# Editing a minibinder against a peptidyl-prolyl cis-trans isomerase

Target isomerase: MPAFQFLFRKTAMIKKDTVVGLHYQMFDANDQLIDETQQPIVYLHGGYDGIFPLVEEALHGKTVGDEVDIVLQPDDAFGEQDPELVRIEPADAFPSEVKPGMMFEADMPDGDVVVFRVTDMAEGKVVVDGNHPLAGMKIRFKAKVESIREATKEETEHGHVHGPHGHHH

Starting binder, 76 residues: RRRRNFDGIRQGAFRYPNPTDAQIASAVLIDEDFSAAQRREIMDEVDRAVRAAGRPLSELEVYLLAREFVREMRRR

Modelled complex:
């Protein structure tokens, strides 16, 4: 078969200004499933920050049915943990039934609102953590390309997907 | 309503019905130079969008949604 004819069978490729539909799974360092699609997600490809940059790089040039399987360091995923968001507080600032896994909304000194999760309790203290649940984690990201279409001019001008394939305004 | 650090914490009657989604959104906002009112607006927008989706959103979907609202706020 000529290379031209073979290439013709897979003409829809992920490139700048394509709208890409994906199914994905994310795993932790112990290969435990931590997140997955129920319906394909869509993003605008080409540097619009619609998905993690290393995932975008791995998907560039792929076609429908292709798969990627990559490892993301924290800085390439949900970020490193911020130690200022880990706090140790007196237990008497909490309801008596407090336990690990409970979550609380708190105001921060500069007016921020942060949601904290209780991670540990000992000796009259409660440890809470306001980081993203997956911050500091190495993530294995597996995805399969479900669909590819060209973006509209409106989508490229706005920098995100419109309509039934993505988020609405 | 004014909140103090940890003296103003609330449990059980969370302002945001899904605390995990709220945690994701607040973490996205931590490095942004927004006012407290702008941060609360973005948190409310994420909550409304998640509720309006008609299906459960994944943690990545909520994260990307929060980042989209950040970009929209920057354009104002």
């Amino acid at each position: 078969m000529p290379a031209f004819q073979f290439l013709f069978r897979k003409t829809a490729m992920i490139k700048k200004d394509t709208v890409v539909g994906l199914h994905y799974q994310m795993f932790d360092a112990n290969d435990q499933l931590i997140d997955e699609t129920q319906q394909p997600i869509v993003y605008l490809h080409g540097g619009y920050d619609g998905i993690f940059p290393l995932v975008e790089e791995a998907l560039h040039g792929k076609t429908v049915g292709d798969e990627v399987d990559i490892v993301l360091q924290p800085d390439d995923a949900f970020g490193e943990q911020d130690p200022e968001l880990v706090r140790i507080e007196p237990a008497d600032a909490f309801p008596s039934e407090v336990k690990p896994g409970m979550m609380f909304e708190a105001d921060m000194p500069d007016g921020d609102v942060v949601v904290f999760r209780v991670t540990d309790m000992a000796e009259g203290k409660v440890v809470v953590d306001g980081n993203h649940p997956l911050a500091g984690m190495k993530i294995r990201f597996k995805a399969k390309v479900e669909s590819i279409r060209e973006a509209t001019k409106e989508e490229t001008e706005h920098g995100h997907v419109h309509g039934p394939h993505g988020h609405h305004h | 309503r004014r909140r103090r650090n940890f003296d103003g914490i609330r449990q059980g009657a969370f302002r945001y019905p899904n605390p995990t989604d709220a945690q994701i959104a607040s973490a996205v906002l931590i490095d942004e130079d927004f006012s407290a009112a702008q941060r609360r607006e973005i948190m409310d927008e994420v909550d409304r969008a998640v509720r309006a989706a008609g299906r459960p959103l994944s943690e990545l979907e909520v994260y990307l949604l929060a980042r989209e609202f950040v970009r929209e706020m920057r354009r104002r």

The target site included a hydrophobic strand surface around Met103, Phe104 and Phe116, an acidic loop bearing Asp112, and an aromatic pocket lined by Tyr24, Phe52, Phe78 and Phe141. The binder met it with an N-terminal loop and three helices.

All structures and binding effects here were computed, and none was tested experimentally. Each variant was compared with the baseline, the best design up to that point.

## Arg39 to Tyr

The binder's Arg39, in helix 2, formed a salt bridge with target Asp112. With Tyr there, predicted binding ended up far worse. No reliable pose emerged, perhaps because a neutral ring could not replace the charge pair.

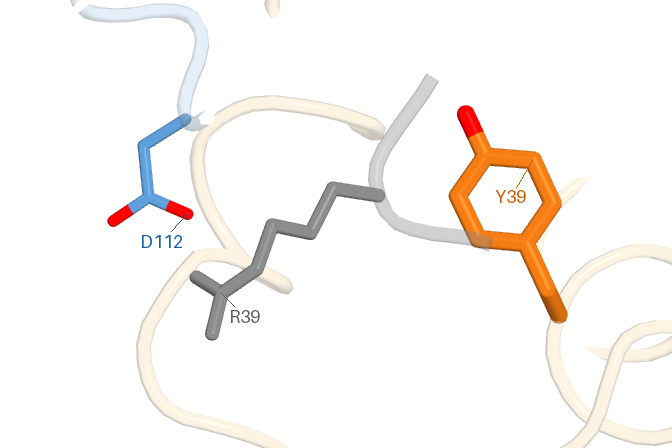
Arg39 to Tyr, overlaid on the baseline pose near Asp112, with the old side chain gray, the new one orange and target residues blue. Each close-up shows one of several predicted models, with close polar atoms joined by dashes; the discussion ignores those that don't recur across predictions.

## Phe14 to Tyr

Phe14, in the binder's N-terminal loop, rested against target Met103. Predicted affinity after the edit to Tyr stood far below the baseline's. The binding mode became uncertain; the added hydroxyl may have been too bulky or polar for this surface.

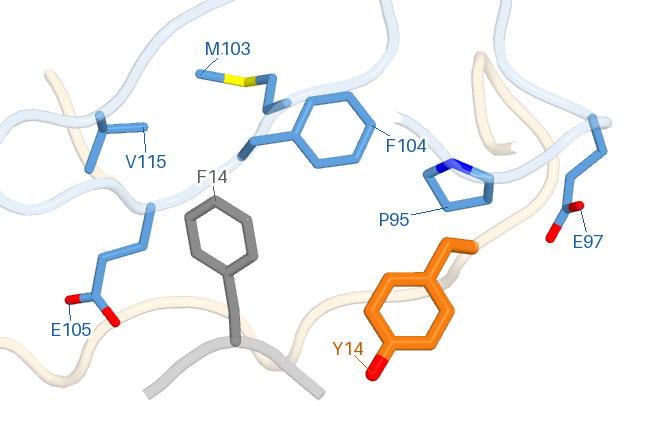
Phe14 to Tyr, overlaid near target Met103 and Phe104.

## Glu61 to Phe

Glu61, in binder helix 3, touched target Ile41. The Phe variant's modeled interaction lost much of its strength. It had no dependable pose, so a hydrophobic neighbor was evidently not enough to make a large ring suitable.

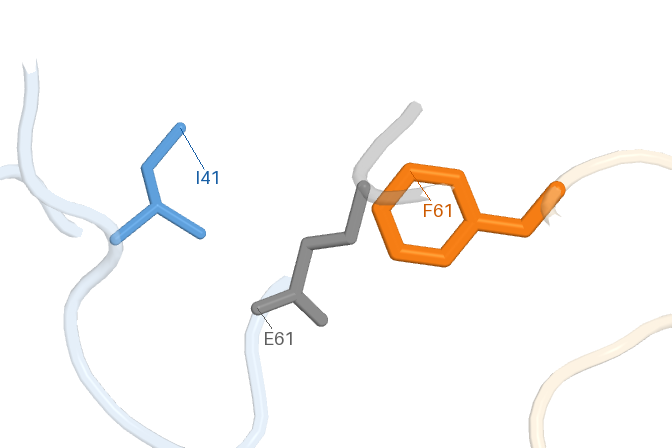
Glu61 to Phe, overlaid near target Ile41.

## Arg4 to Met

The binder's Arg4, in the N-terminal loop, had no lasting target contact. Carrying Met, the binder was expected to attach far less firmly. It could not be placed with confidence. Contacts did not explain this, though losing positive charge near an acidic target may have mattered.

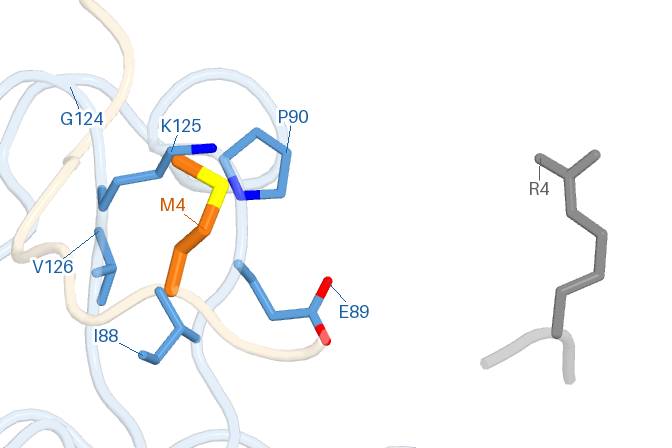
Arg4 to Met, overlaid near target Ile88, Glu89 and Pro90.

## Phe6 to Arg

The binder's loop residue Phe6 lay against target Arg87, Glu89, Ala106, Phe116 and Val128. The predicted verdict on Arg was an impaired binder. Its pose was unresolved, plausibly because a charge had replaced a ring on a partly hydrophobic patch.

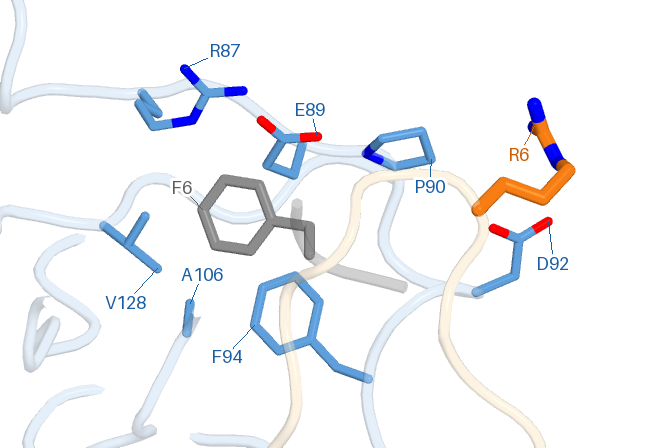
Phe6 to Arg, overlaid near target Arg87, Ala106 and Val128.

## Gln38 to Glu and Arg55 to Val

The binder's Gln38, in helix 2, had no steady target partner, while its loop residue Arg55 touched target Gln39. With Glu38 and Val55, computed binding ended up far worse. No clear pose remained. Both edits made the binder more negative, but their effects could not be separated.

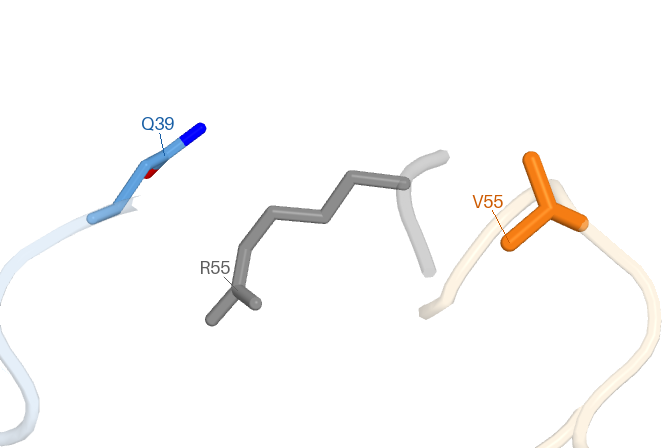
Arg55 to Val, overlaid near target Gln39.

## Gln11 to Leu and Leu60 to Gly

The binder's loop residue Gln11 touched target Phe104, and Leu60, in helix 3, occupied the aromatic pocket. With Leu11 and Gly60, predicted affinity stood far below the baseline's. The pose was unreliable. Gly could have emptied the pocket and loosened the helix, though this pair alone could not assign blame.

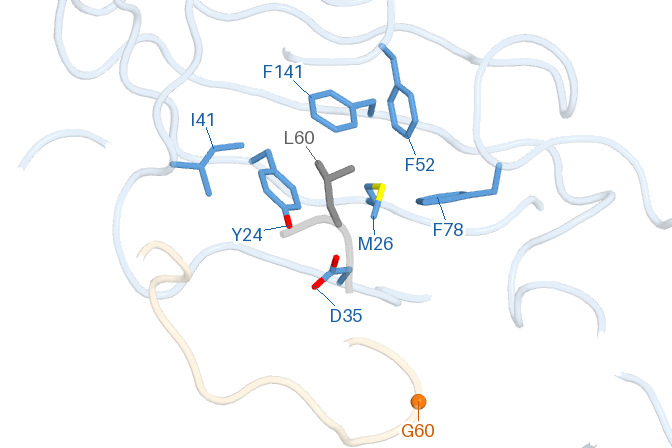
Leu60 to Gly, overlaid near target Tyr24, Phe52, Phe78 and Phe141.

## Gln11 to Met

Here only the binder's Gln11, beside target Phe104, changed. The Met variant's modeled interaction weakened greatly. No trustworthy pose appeared, suggesting that hydrophobicity alone did not satisfy this position.

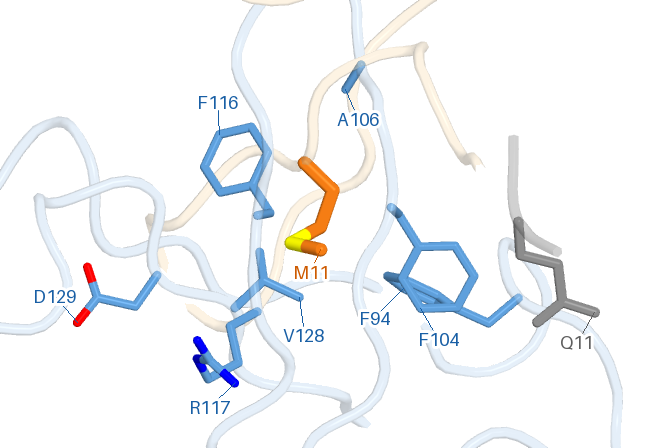
Gln11 to Met, overlaid near target Phe94, Phe104 and Ala106.

## Gln11 to Leu

The same Gln11 contact with target Phe104 was next edited to Leu alone. Carrying Leu, the binder was predicted to attach far more firmly, and this variant became the baseline.

Leu11 contacted target Phe94, Phe104 and Ala106. The binder's Ile9 shifted from the two target rings to Phe116, and its Phe6 gained a backbone hydrogen bond to target Arg87. Branched Leu probably fitted this hydrophobic patch better than polar Gln or longer, flexible Met. The result also implicated Gly60 in the earlier pair's loss.

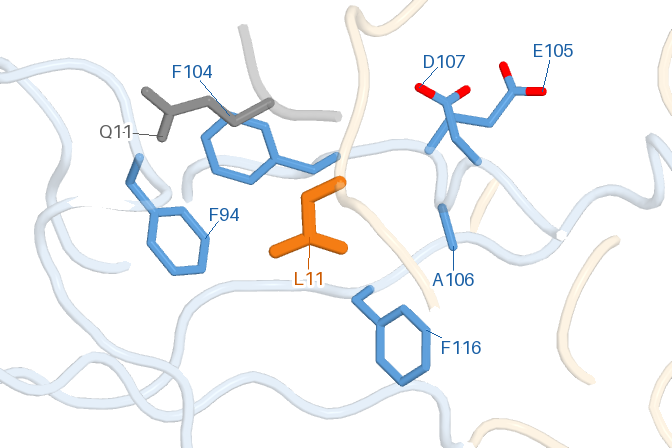
Gln11 to Leu near target Phe94, Phe104 and Ala106, with the old binder overlaid on the new pose.

## Gly12 to Ser

The binder's loop residue Gly12 shared a backbone hydrogen bond with target Glu105. The computed verdict on Ser was a roughly equivalent binder, so Gly stayed. The bond persisted, presumably because it needed no side chain, while salt bridges at the binder's N-terminus rearranged.

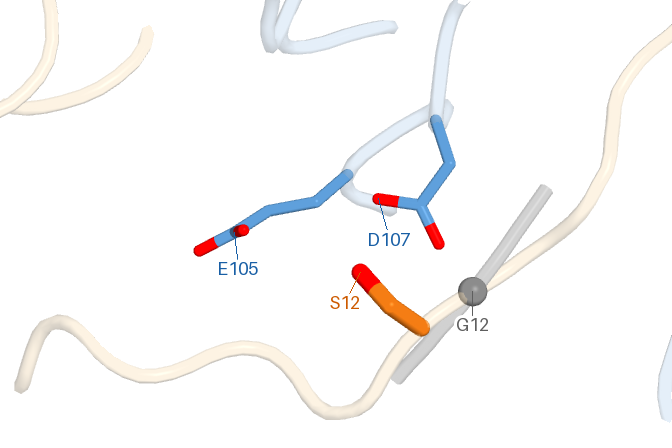
Gly12 to Ser near target Glu105 and Asp107.

## Ile24 to Met

Ile24, in binder helix 1, leaned on target His132. With Met, predicted binding ended up far worse. No convincing pose was found; compact Ile may have supported local packing that a flexible chain could not.

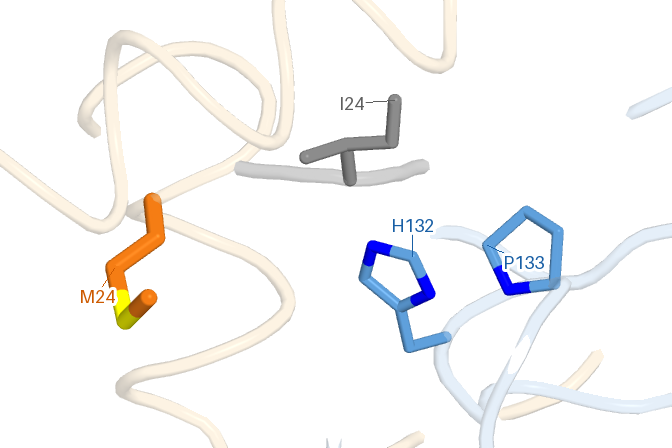
Ile24 to Met, overlaid near target His132 and Pro133.

## Leu60 to Arg

The binder's Leu60 contacted all four pocket aromatics, and its backbone hydrogen-bonded to target Asp35. Modeled affinity after the edit to Arg fell far below the baseline's, with no settled pose. Burying a charge was probably costly. Together with Gly60, this suggested that the pocket needed a nonpolar side chain to fill it.

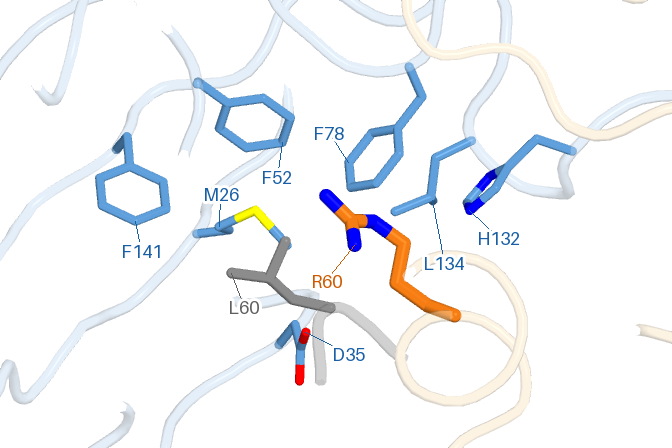
Leu60 to Arg, overlaid near target Asp35, Phe52, Phe78 and Phe141.

## Ser26 to Gly

Ser26, in binder helix 1, touched target Val115 and hydrogen-bonded to its backbone. The Gly variant's computed interaction lost a great deal of strength. Gly26 made no steady contact, and the bond from binder Phe6 to target Arg87 also vanished. Losing the hydroxyl and making the helix more flexible could both have contributed.

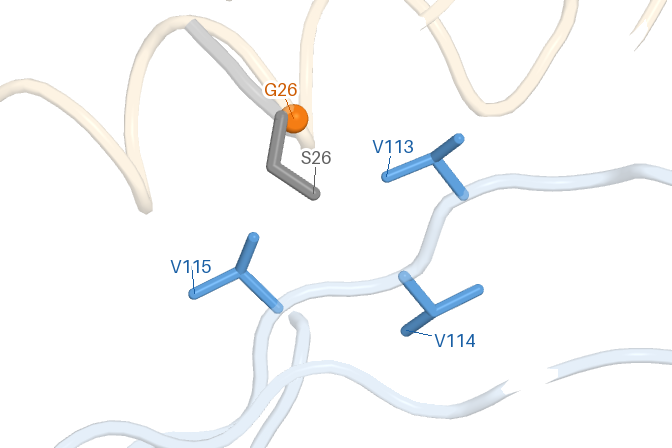
Ser26 to Gly near target Val113, Val114 and Val115.

## Phe14 to Val

In this baseline, the binder's Phe14 contacted target Met103, Phe104, Glu105 and Val115. Carrying Val, the binder was expected to attach more firmly, and the edit was kept.

Val14 retained Met103 and Phe104, while binder Leu11 additionally reached target Phe116. A smaller nonpolar side chain may have let the loop seat better, consistent with the earlier loss from larger Tyr.

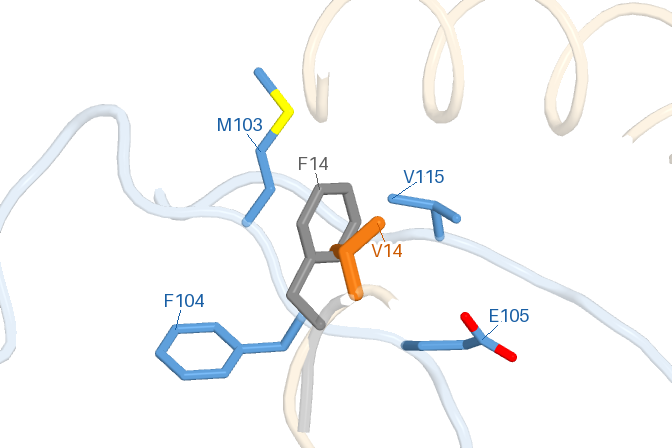
Phe14 to Val near target Met103, Phe104, Glu105 and Val115.

## Arg40 to Val and Glu68 to Asn

The binder's Arg40, in helix 2, formed a salt bridge with target Glu105 and touched Val113. Its Glu68, in helix 3, touched target His160. The predicted verdict on Val40 with Asn68 was an improved binder, and both entered the baseline.

Val40 gave up the salt bridge and lay against Asp112 and Val113, while Asn68 kept His160. Binder Arg15 gained hydrogen bonds to the backbone of target Gly111 and Asp112. Val may have made room for Arg15, and Asn removed a negative charge, but neither edit was tested alone.

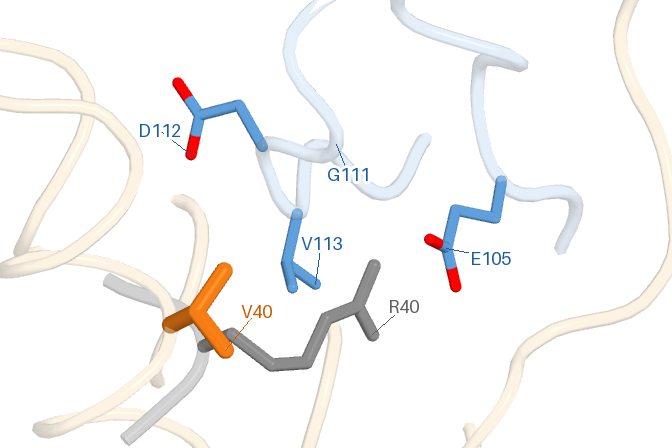
Arg40 to Val near target Glu105, Gly111, Asp112 and Val113.

## Glu45 to Ile

Glu45, in binder helix 2, had no persistent target contact. With Ile, modeled binding ended up far worse. Ile45 also lacked a partner, yet distant contacts disappeared, including binder Leu11 with target Phe104 and binder Asp7 with target Arg87. Local contacts offered no explanation; the binder's own fold may have been disturbed.

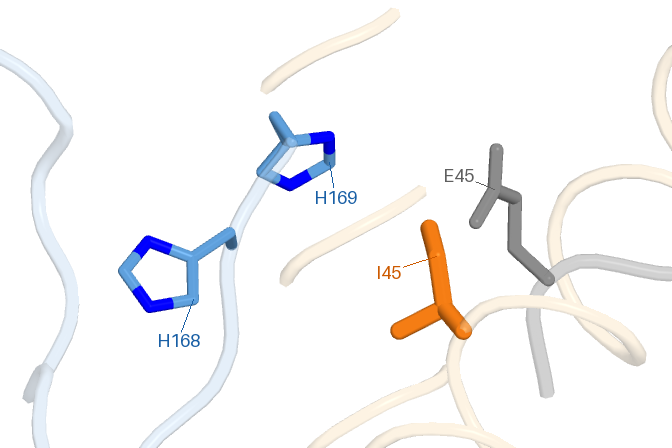
Glu45 to Ile, with target His168 and His169.

## Arg67 to Tyr

Arg67, in binder helix 3, by now only grazed target Asp49. Predicted affinity after the edit to Tyr stood far below the baseline's. The pose became uncertain. So faint a contact hardly explained the loss, although attraction between the charges could have mattered.

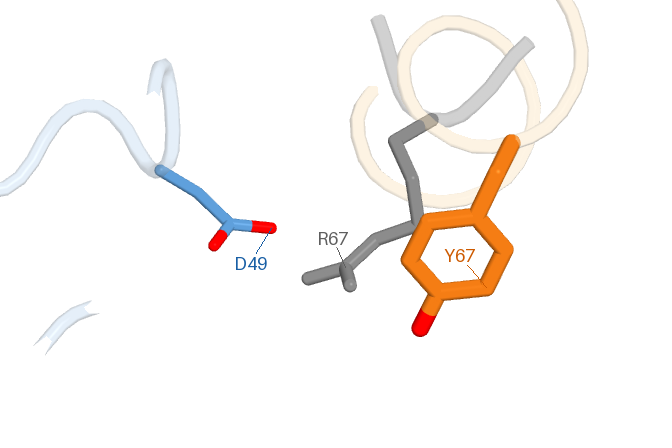
Arg67 to Tyr, overlaid near target Asp49.

## Arg39 to Lys

The binder's Arg39 still lay against target Asp112 and formed a salt bridge with it. The Lys variant's predicted interaction lost strength against the baseline, so Arg stayed.

Lys39 kept the salt bridge but not the packing, and binder Arg15 lost its hydrogen bonds to target Gly111 and Asp112. Considering Tyr as well, this position seemed to need both positive charge and Arg's broad guanidinium group.

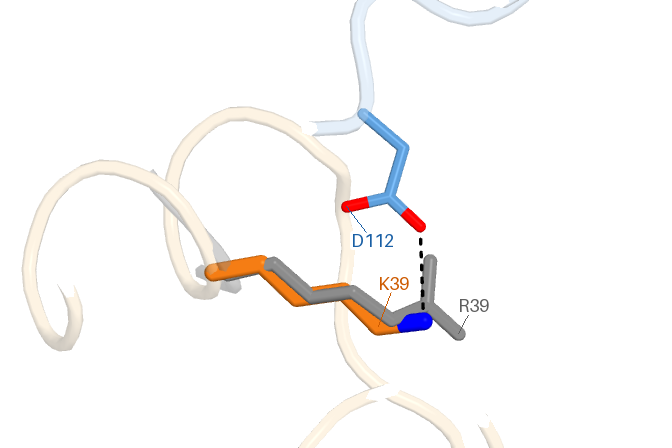
Arg39 to Lys near target Asp112.

## The final design

The best design combined Gln11 to Leu, Phe14 to Val, Arg40 to Val and Glu68 to Asn. It had a confidently modeled interface and was predicted to bind far better than the starting binder.

Final sequence: RRRRNFDGIRLGAVRYPNPTDAQIASAVLIDEDFSAAQRVEIMDEVDRAVRAAGRPLSELEVYLLARNFVREMRRR

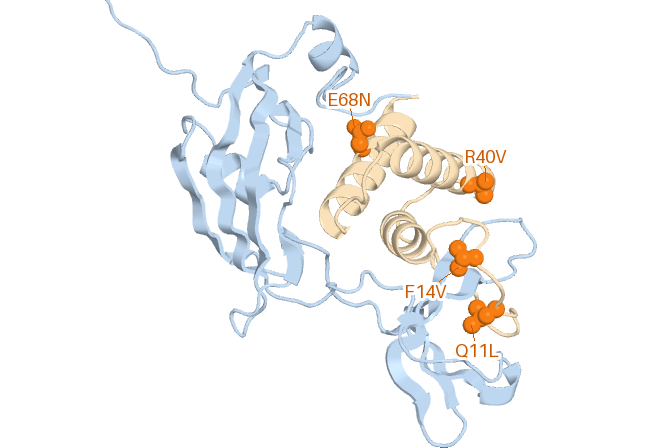
The final complex, with the target pale blue, the binder pale orange and the edited side chains as orange spheres.

## What this target wants

The predictions favored shape-matched hydrophobic side chains on the binder: Phe6 and branched Leu11 on the patch around target Phe116, small Val14 beside Met103, Ile24 near His132, and Leu60 in the aromatic pocket. They also favored Ser26 bonding to the target's Val115 backbone, Arg39 paired with Asp112, and Val40 with Asn68 as a pair. Position 12 accepted Gly or Ser.

They disfavored Arg at hydrophobic anchors, Met at 11 or 24, Gly at 26 or 60, and Tyr or Phe substitutions at 14, 39, 61 and 67. They also favored retaining the binder's Arg4, Glu45 and Arg67, each of which had little or no steady contact when edited yet proved costly to replace.